User: How does a nanobody grip a site that mixes small hydrophobic side chains, exposed backbone and charged groups? The target is the bacterial UPF0235 protein EDD80_10818.

Target sequence: MIQPHAEGVILFLHIQPGASTTEVAGLYGDSLKIRVHAPPVDGKANKALLDFLTKLFDVPRSRVQLLKGETGRKKSVLIRGISLPAAKAVLPEK

Starting nanobody: EVQLVESGGGVVQPGGSLRLSCVASRIYYRLSAMAWYRQTPGNQRDWLATILRNGITLYADSVKGRFTVSRDNAKNTVYLQMNSLRPEDTALYYCRDREYDYWGQGTLVTVSS

Structure prediction before any mutation:
Amino acid sequence: MIQPHAEGVILFLHIQPGASTTEVAGLYGDSLKIRVHAPPVDGKANKALLDFLTKLFDVPRSRVQLLKGETGRKKSVLIRGISLPAAKAVLPEK
Amino acid sequence: EVQLVESGGGVVQPGGSLRLSCVASRIYYRLSAMAWYRQTPGNQRDWLATILRNGITLYADSVKGRFTVSRDNAKNTVYLQMNSLRPEDTALYYCRDREYDYWGQGTLVTVSS
């Protein structure tokens, strides 16, 4: 799930920590499912997630901001400086 | 209007390989996030693979390990290397610019003994 924002787009994510690799794992309901190679402790999964998103969307780390879900599996992330069509082109289908 | 042109389709035996190409027709147009799809008669197009501007690739489970998408930005071209082909890979193969939603005409791949 992705929505427009005045500064870019907002992603709605479902996170699965403790994975062997960090990767997009498809869709989960209205959310993008991401497996994260990090333990679910001390913000390590959040850091790994945000670092992964900078690479996936090809934006600087300063443009990636966790908005909600700091301690949960459901998260929202703002990606600044990207159009909605460009962001949608990154996502898997089905 | 931008046209994407696929090529490299043909007839191949099971276990064989083919390399598909996709190039844009227009000189100032640069390929963006590019994807490959295939379609059999009576079915919707199935997404196979995406390659982003920065070279990151994503694959559908059905082709992961057998197909490789790549790009050559200097030639404004995207490729699909298809290995270990099976009869069920027989389809019309399309490329698509996902950012601008341009499609090619398709190139036919037939895998038969």
């Amino acid at each position: 799930m992705i929505q427009p924002h005045a500064e870019g787009v907002i992603l709605f994510l479902h996170i699965q920590p403790g994975a062997s690799t960090t990767e997009v794992a498809g869709l989960y309901g209205d959310s993008l499912k991401i497996r994260v190679h990090a333990p679910p402790v001390d913000g390590k999964a959040n850091k790994a997630l945000l670092d992964f998103l900078t690479k996936l969307f090809d934006v600087p780390r300063s443009r990636v901001q966790l908005l909600k879900g700091e301690t949960g599996r459901k998260k929202s992330v703002l990606i600044r400086g990207i159009s909605l069509p460009a962001a949608k082109a990154v996502l898997p289908e089905k | 209007e931008v046209q994407l042109v696929e090529s490299g389709g043909g007839v191949v035996q099971p276990g064989g390989s083919l390399r598909l190409s996709c190039v844009a027709s227009r000189i100032y147009y640069r390929l963006s996030a590019m994807a490959w799809y295939r379609q059999t008669p009576g079915n919707q197009r199935d997404w196979l693979a995406t390659i982003l501007r920065n070279g990151i690739t994503l694959y559908a489970d059905s082709v992961k390990g057998r197909f490789t998408v790549s790009r050559d930005n200097a030639k404004n071209t995207v490729y699909l290397q298809m290995n270990s082909l099976r009869p069920e890979d027989t389809a019309l193969y399309y490329c698509r610019d996902r950012e601008y939603d341009y499609w090619g005409q398709g190139t036919l791949v037939t895998v038969s003994s």

Reply: It has to cover the nonpolar surface while finding partners for any polar groups it takes away from water. All structures and outcomes here are computed predictions, not measurements. Each round makes swaps in the reference, the best nanobody so far.

User: The first round is Leu52Phe, Asn54Tyr and Arg98Tyr. Leu52 rests on target Val90, and Asn54 hydrogen-bonds to the target's Lys55 backbone. Arg98 bonds to the target backbone at Lys88, Ala89 and Leu91 and forms a salt bridge with Glu93. What happens?

Reply: The modelled interface deteriorates, with no reliable pose. Losing arginine's polar network is a plausible cause, though the swaps cannot be separated.

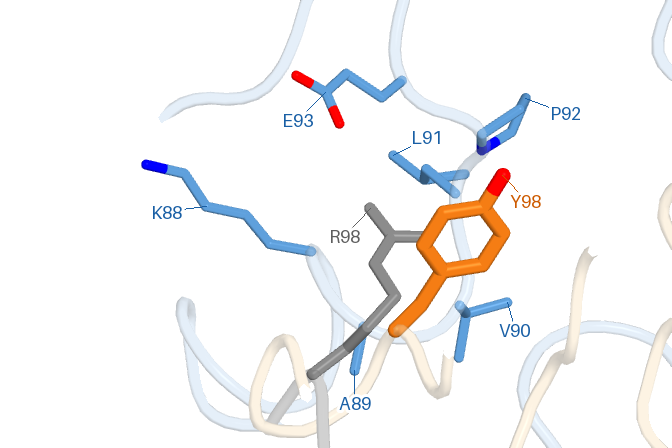
Arg98Tyr beside target Lys88 to Glu93, with the old side chain gray, the new one orange and target residues blue. Each close-up shows one of several predicted models, with close polar atoms joined by dashes; some don't hold up in repeat predictions, and the text doesn't count them.

User: What about Leu52Met with Leu58Trp? These CDR2 leucines touch target Val90 and Pro92, respectively.

Reply: The variant scores below the starting design. Its placement is uncertain, so crowding by tryptophan is only a guess.

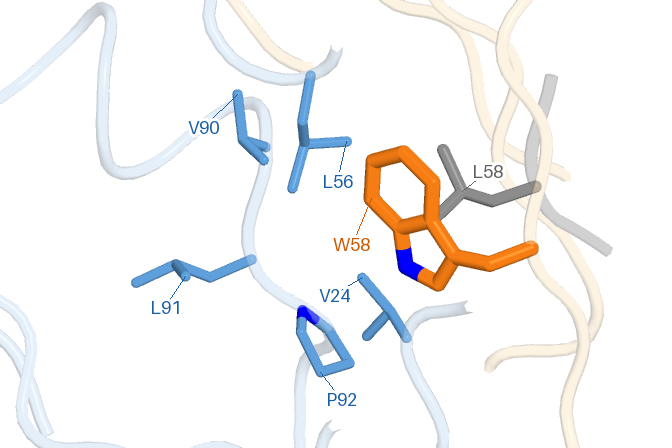
Leu58Trp with target Val24, Val90 and Pro92.

User: And Leu52Tyr with Arg98Phe, at the contacts with target Val90 and Glu93?

Reply: Binding is predicted to be weaker, and no clear pose emerges. Phenylalanine offers neither charge nor side-chain hydrogen bonds, which probably matters beside a glutamate.

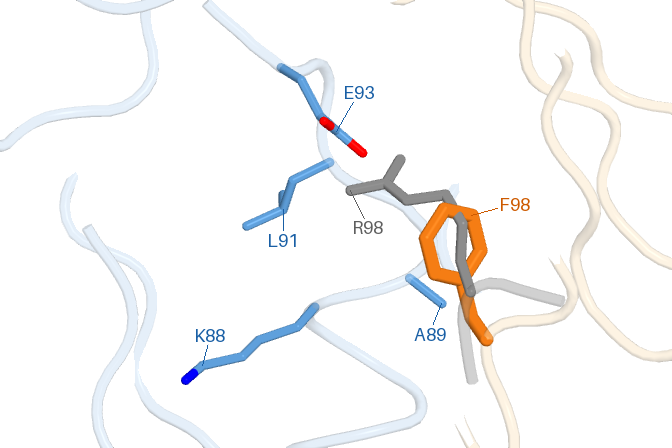
Arg98Phe laid onto the earlier pose, near target Ala89 and Glu93.

User: Leu52Arg and Leu58Gln replace the leucines on target Val90 and Pro92. How does that fare?

Reply: It is expected to be a weaker binder. Its contacts are unresolved, but polar side chains seem poor partners for valine and proline.

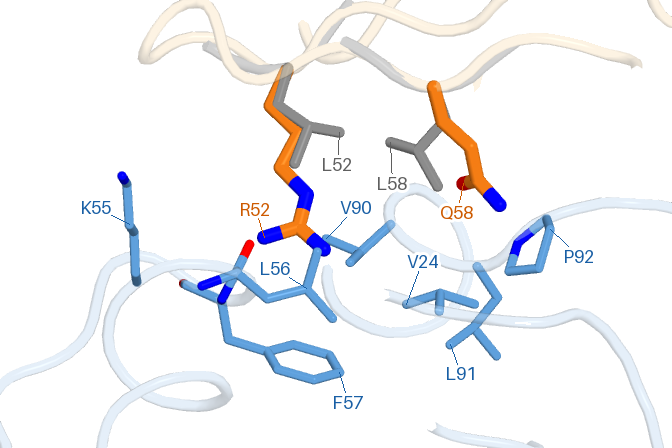
Leu52Arg and Leu58Gln on the earlier pose, with target Leu56, Val90 and Pro92.

User: Next come Leu52Val, Arg98Tyr and Glu99Pro. Besides the partners of target Val90 and Glu93, this changes a CDR3 glutamate that grazes target Ala89.

Reply: The result falls below the reference, without a dependable pose. The missing positive charge may contribute, as may proline's constraint on the loop.

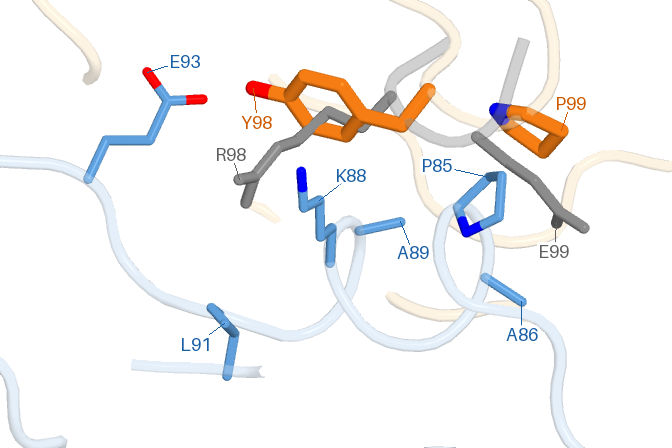
Arg98Tyr and Glu99Pro on the earlier pose, near target Ala86, Ala89 and Glu93.

User: What of Leu58Phe, Arg98Leu and Glu99Gln, where the old residues meet target Pro92, Glu93 and, faintly, Ala89?

Reply: The modelled interface deteriorates and its geometry is uncertain. Leucine cannot replace arginine's bonds to the target backbone, which is one possible explanation.

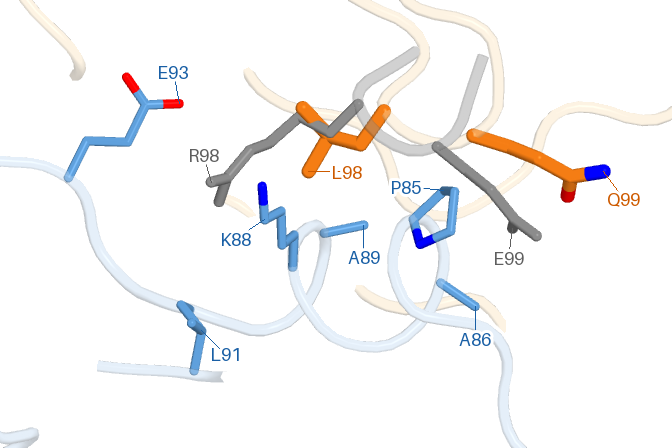
Arg98Leu and Glu99Gln on the earlier pose, near target Lys88, Ala89 and Glu93.

User: Ile56 lies against target Lys55 and Leu56. What if Ile56Trp accompanies Arg98Trp, at the bridge to target Glu93?

Reply: The pair is predicted to bind more weakly. No trustworthy pose shows whether the bulky rings or the lost charge matter more.

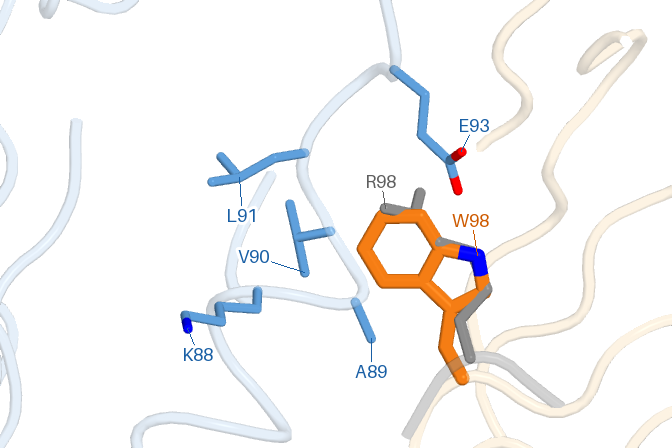
Arg98Trp on the earlier pose, with target Ala89, Leu91 and Glu93.

User: Now consider Leu58Met, Arg98Lys and Tyr100Arg. Leu58 touches target Pro92, Arg98 holds the target backbone and Glu93, and Tyr100 has no steady contact.

Reply: The modelled interface improves, and this becomes the reference. Met58 keeps target Pro92 and also reaches Val24 and Val90. Lys98 gives up the bond to target Lys88 but retains those to the Ala89 and Leu91 backbone, plus the Glu93 salt bridge. Arg100 finds no lasting partner. Flexible methionine may cover the nonpolar patch better while lysine preserves the charge, but no swap is isolated.

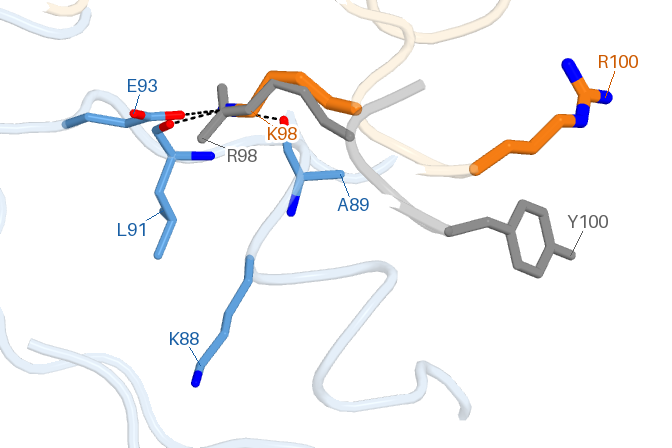
Arg98Lys and Tyr100Arg with target Lys88, Ala89, Leu91 and Glu93.

User: From there, what do Ile56Asn and Lys98Ile do? Ile56 sits on target Lys55 and Leu56, and Lys98 makes the bonds just described.

Reply: The variant scores far below the new reference and cannot be placed reliably. The chemistry looks reversed: a polar group where packing occurs, and a hydrocarbon facing a charge.

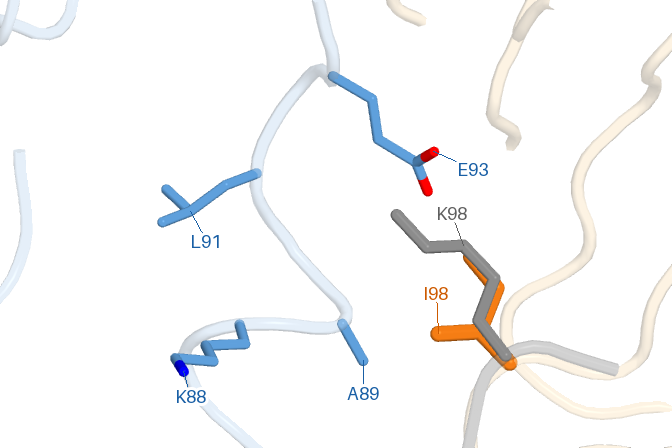
Lys98Ile on the earlier pose, near target Ala89, Leu91 and Glu93.

User: How about Thr50Ser with Leu52Met? Thr50 brushes target Ala89, and Leu52 now touches target Leu56 as well as Val90.

Reply: Predicted binding is much weaker, with no settled pose. Both swaps are chemically mild, so side-chain shape may matter in this part of CDR2.

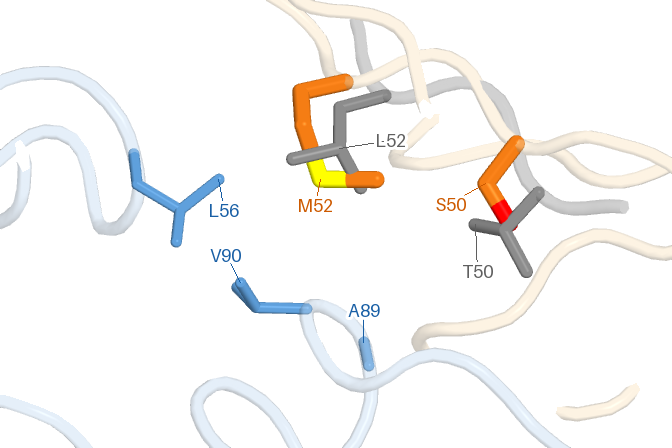
Thr50Ser and Leu52Met with target Leu56, Ala89 and Val90.

User: Asn54 bonds to the target's Lys55 backbone, and Arg96 pairs with target Glu93. What follows from Asn54Asp and Arg96Tyr?

Reply: A far weaker binder is expected, and the contacts are unclear. Tyrosine removes a charge, and aspartate cannot donate a hydrogen bond as asparagine can, so either could be responsible.

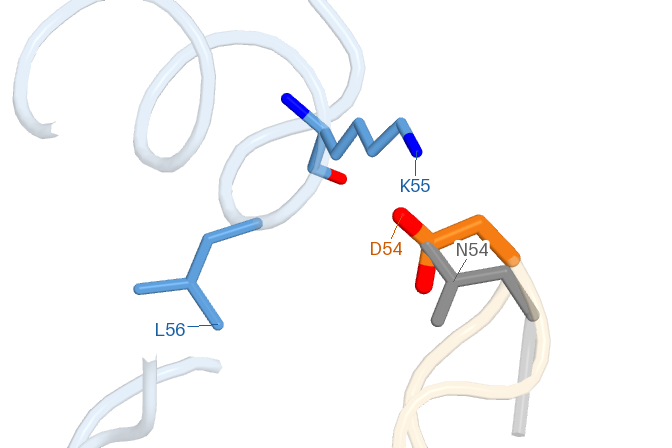
Asn54Asp beside target Lys55 and Leu56.

User: Tyr28Ile and Ser32Asn change CDR1 residues with no steady hold on the target. What is the prediction?

Reply: The design is predicted to bind much more tightly and becomes the reference. Neither new residue makes a stable contact, but the nanobody's Arg30 now lies against target Asp58, forming a salt bridge and a hydrogen bond to its backbone. The swaps may act indirectly, by changing how the loop sits.

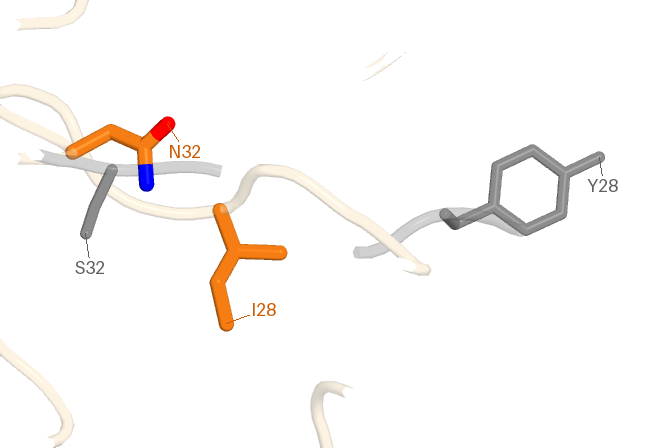
Tyr28Ile and Ser32Asn, with the old binder laid onto the new pose and no target residue close enough to draw.

User: And Asn54Gln with Arg96Thr, at the links to the target's Lys55 backbone and Glu93?

Reply: The modelled interface deteriorates sharply. Gln54 bonds to the backbone of target Lys55 and Leu56, but Thr96 loses Glu93. Arg30 also loses its packing and backbone bond with target Asp58, and Leu31 leaves target Phe57. The added hydrogen bond apparently cannot offset these losses.

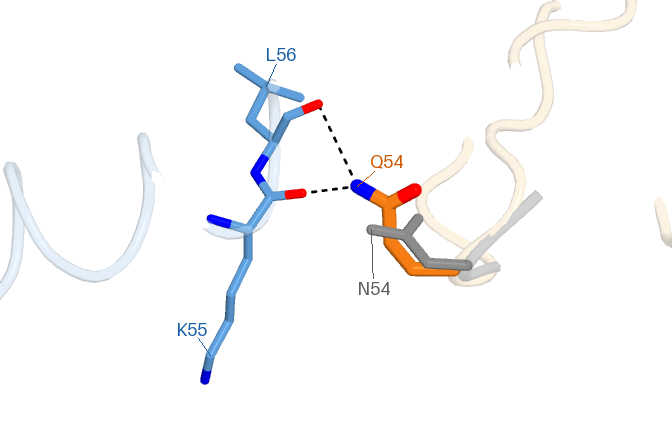
Asn54Gln beside target Lys55 and Leu56.

User: What about Tyr29Phe and Arg30Ser? Tyr29 has no regular partner, while Arg30 holds target Asp58 but sits near the like charge of target Arg63.

Reply: This scores below the reference. Neither new residue engages the target. Met58 gains target Leu91, but Leu31 loses target Phe57 and Ala86, and Leu52 loses target Leu56. The combined losses may outweigh any relief from repulsion.

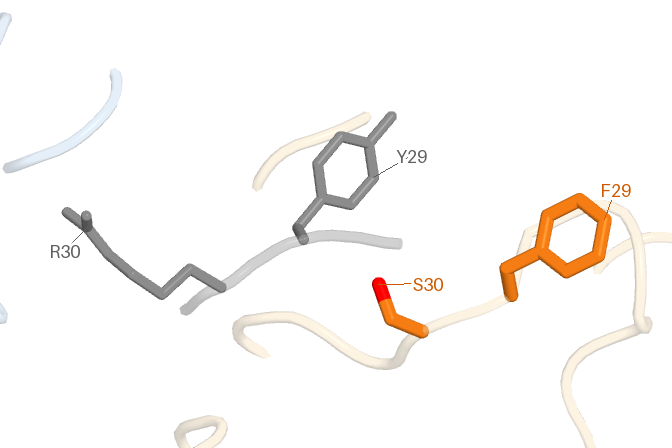
Tyr29Phe and Arg30Ser, with the old binder on the new pose and no target residue within drawing range.

User: Arg96Gly and Lys98His alter the CDR3 residues that pair with target Glu93. How does that round go?

Reply: It is predicted to bind far more weakly, with no convincing pose. Glycine has no side chain and histidine is mostly neutral, probably leaving the glutamate without a countercharge.

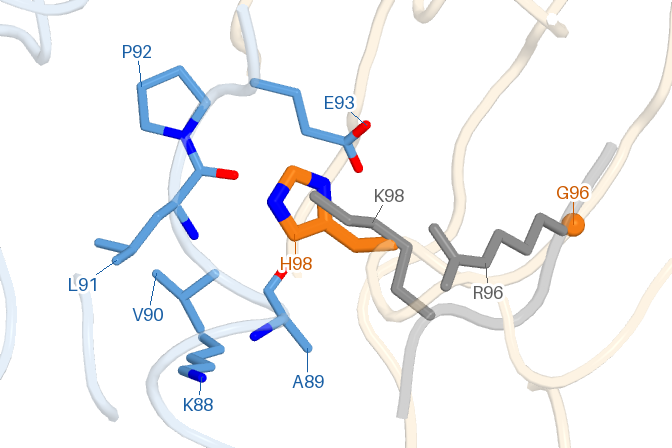
Arg96Gly and Lys98His on the earlier pose, along target Lys88 to Glu93.

User: Next are Leu31Ile and Glu99Asp. Leu31 contacts target Phe57, Ala86 and Val90, while Glu99 skims target Ala86 and Ala89.

Reply: A stronger binder is expected, so both swaps carry forward. Ile31 has no steady contact, Asp99 grazes target Ala89, and Arg30 lets go of target Asp58. Meanwhile Ile56 gains target Phe52 and Met58 gains target Leu91. Better CDR2 packing may compensate, though the contacts do not fully explain the gain.

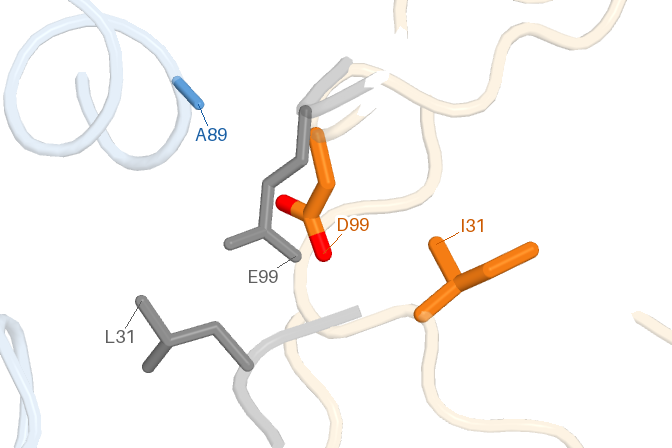
Leu31Ile and Glu99Asp near target Ala89, with the old binder on the new pose.

User: Asn32 lightly touches target Val90, and Leu52 rests on it. What do Asn32Ser and Leu52Gly do?

Reply: The variant scores far below the reference, and its pose is uncertain. Glycine presumably leaves the valine less well covered.

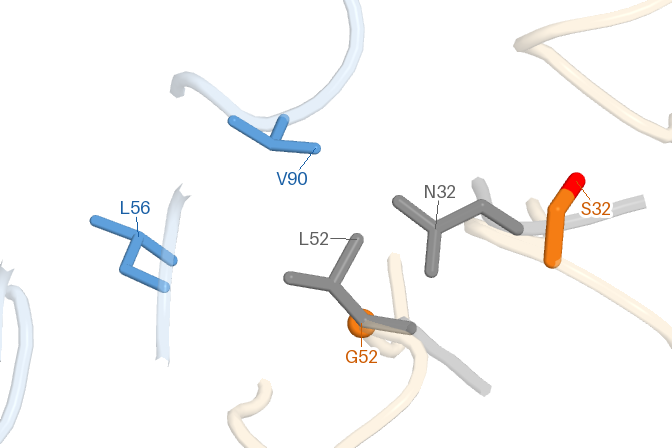
Asn32Ser and Leu52Gly with target Leu56 and Val90.

User: And Leu52Tyr, Asn54Asp and Lys98Arg, where the old residues meet target Val90, the Lys55 backbone and Glu93?

Reply: The modelled interface deteriorates greatly, leaving no reliable contacts to read. Arginine at 98 makes suitable bonds in the starting design, so suspicion falls more on the CDR2 swaps.

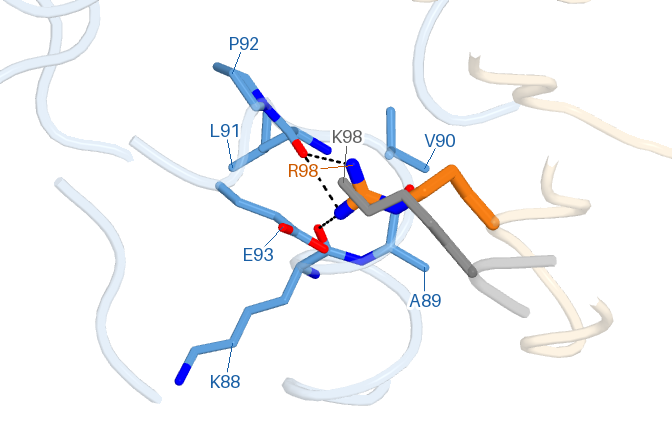
Lys98Arg along target Lys88 to Glu93.

User: What about Asn32His, Ala33Met and Arg96Lys? Asn32 and Ala33 just reach target Val90 and Ala89, and Arg96 bridges to target Glu93.

Reply: Much weaker binding is predicted. Met33 settles against target Ala89 and Val90, but His32 and Lys96 have no steady partner, and Lys98 loses its bond to the target's Leu91 backbone. Position 96 may need arginine's reach as well as its charge, or methionine may displace CDR3.

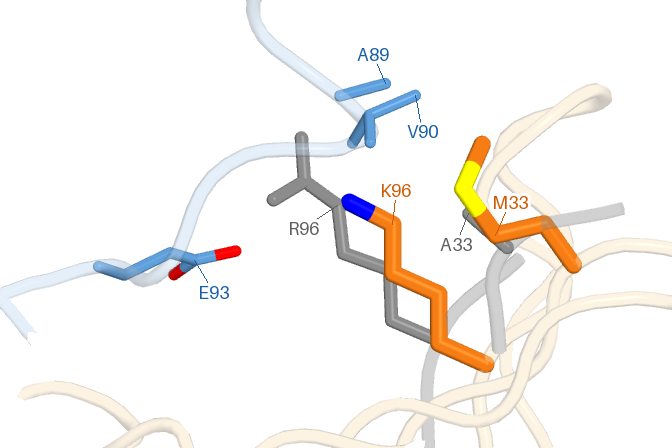
Ala33Met and Arg96Lys with target Ala89, Val90 and Glu93.

User: Which design is best overall?

Reply: The one carrying Tyr28Ile, Leu31Ile, Ser32Asn, Leu58Met, Arg98Lys, Glu99Asp and Tyr100Arg. It scores far above the start, and its interface is predicted with confidence.

Its sequence: EVQLVESGGGVVQPGGSLRLSCVASRIIYRINAMAWYRQTPGNQRDWLATILRNGITMYADSVKGRFTVSRDNAKNTVYLQMNSLRPEDTALYYCRDKDRDYWGQGTLVTVSS

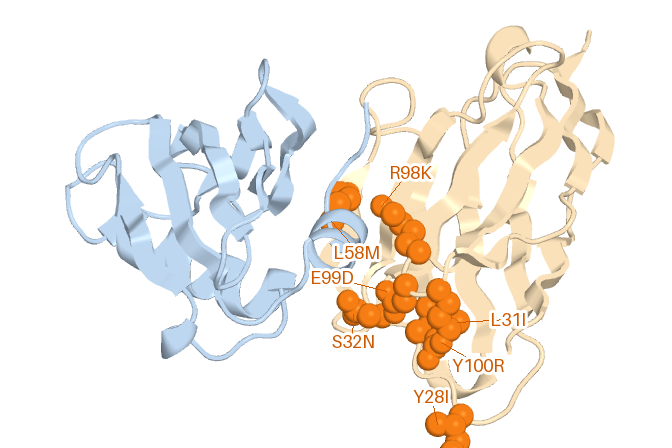
The final complex, with the target pale blue, the binder pale orange and side chains that differ from the start as orange spheres.

User: What does this target want from a binder?

Reply: The predictions favor positive charge around target Glu93, from arginine at nanobody position 96 and lysine or arginine at 98, which also bonds to the target backbone. In the framework, Tyr37 hydrogen-bonds to that glutamate and Trp47 covers it and target Pro92, while Lys64 pairs with target Glu23 despite nearby target Arg35. These framework positions are untested.

In CDR2, they favor moderately sized hydrophobic side chains: Leu52 on target Val90, Ile56 on target Phe52, Lys55 and Leu56, and Met58 across target Val24 and Val90 to Pro92. A neutral amide at 54 suits the target's Lys55 backbone. CDR1 swaps can help without touching the target, and the link from Arg30 to target Asp58 appears dispensable.

The predictions disfavor designs that remove the charge at 96 or 98, replace Leu52, or put aromatic rings at these CDR2 contacts. Because every round combines swaps, each of these preferences remains an inference.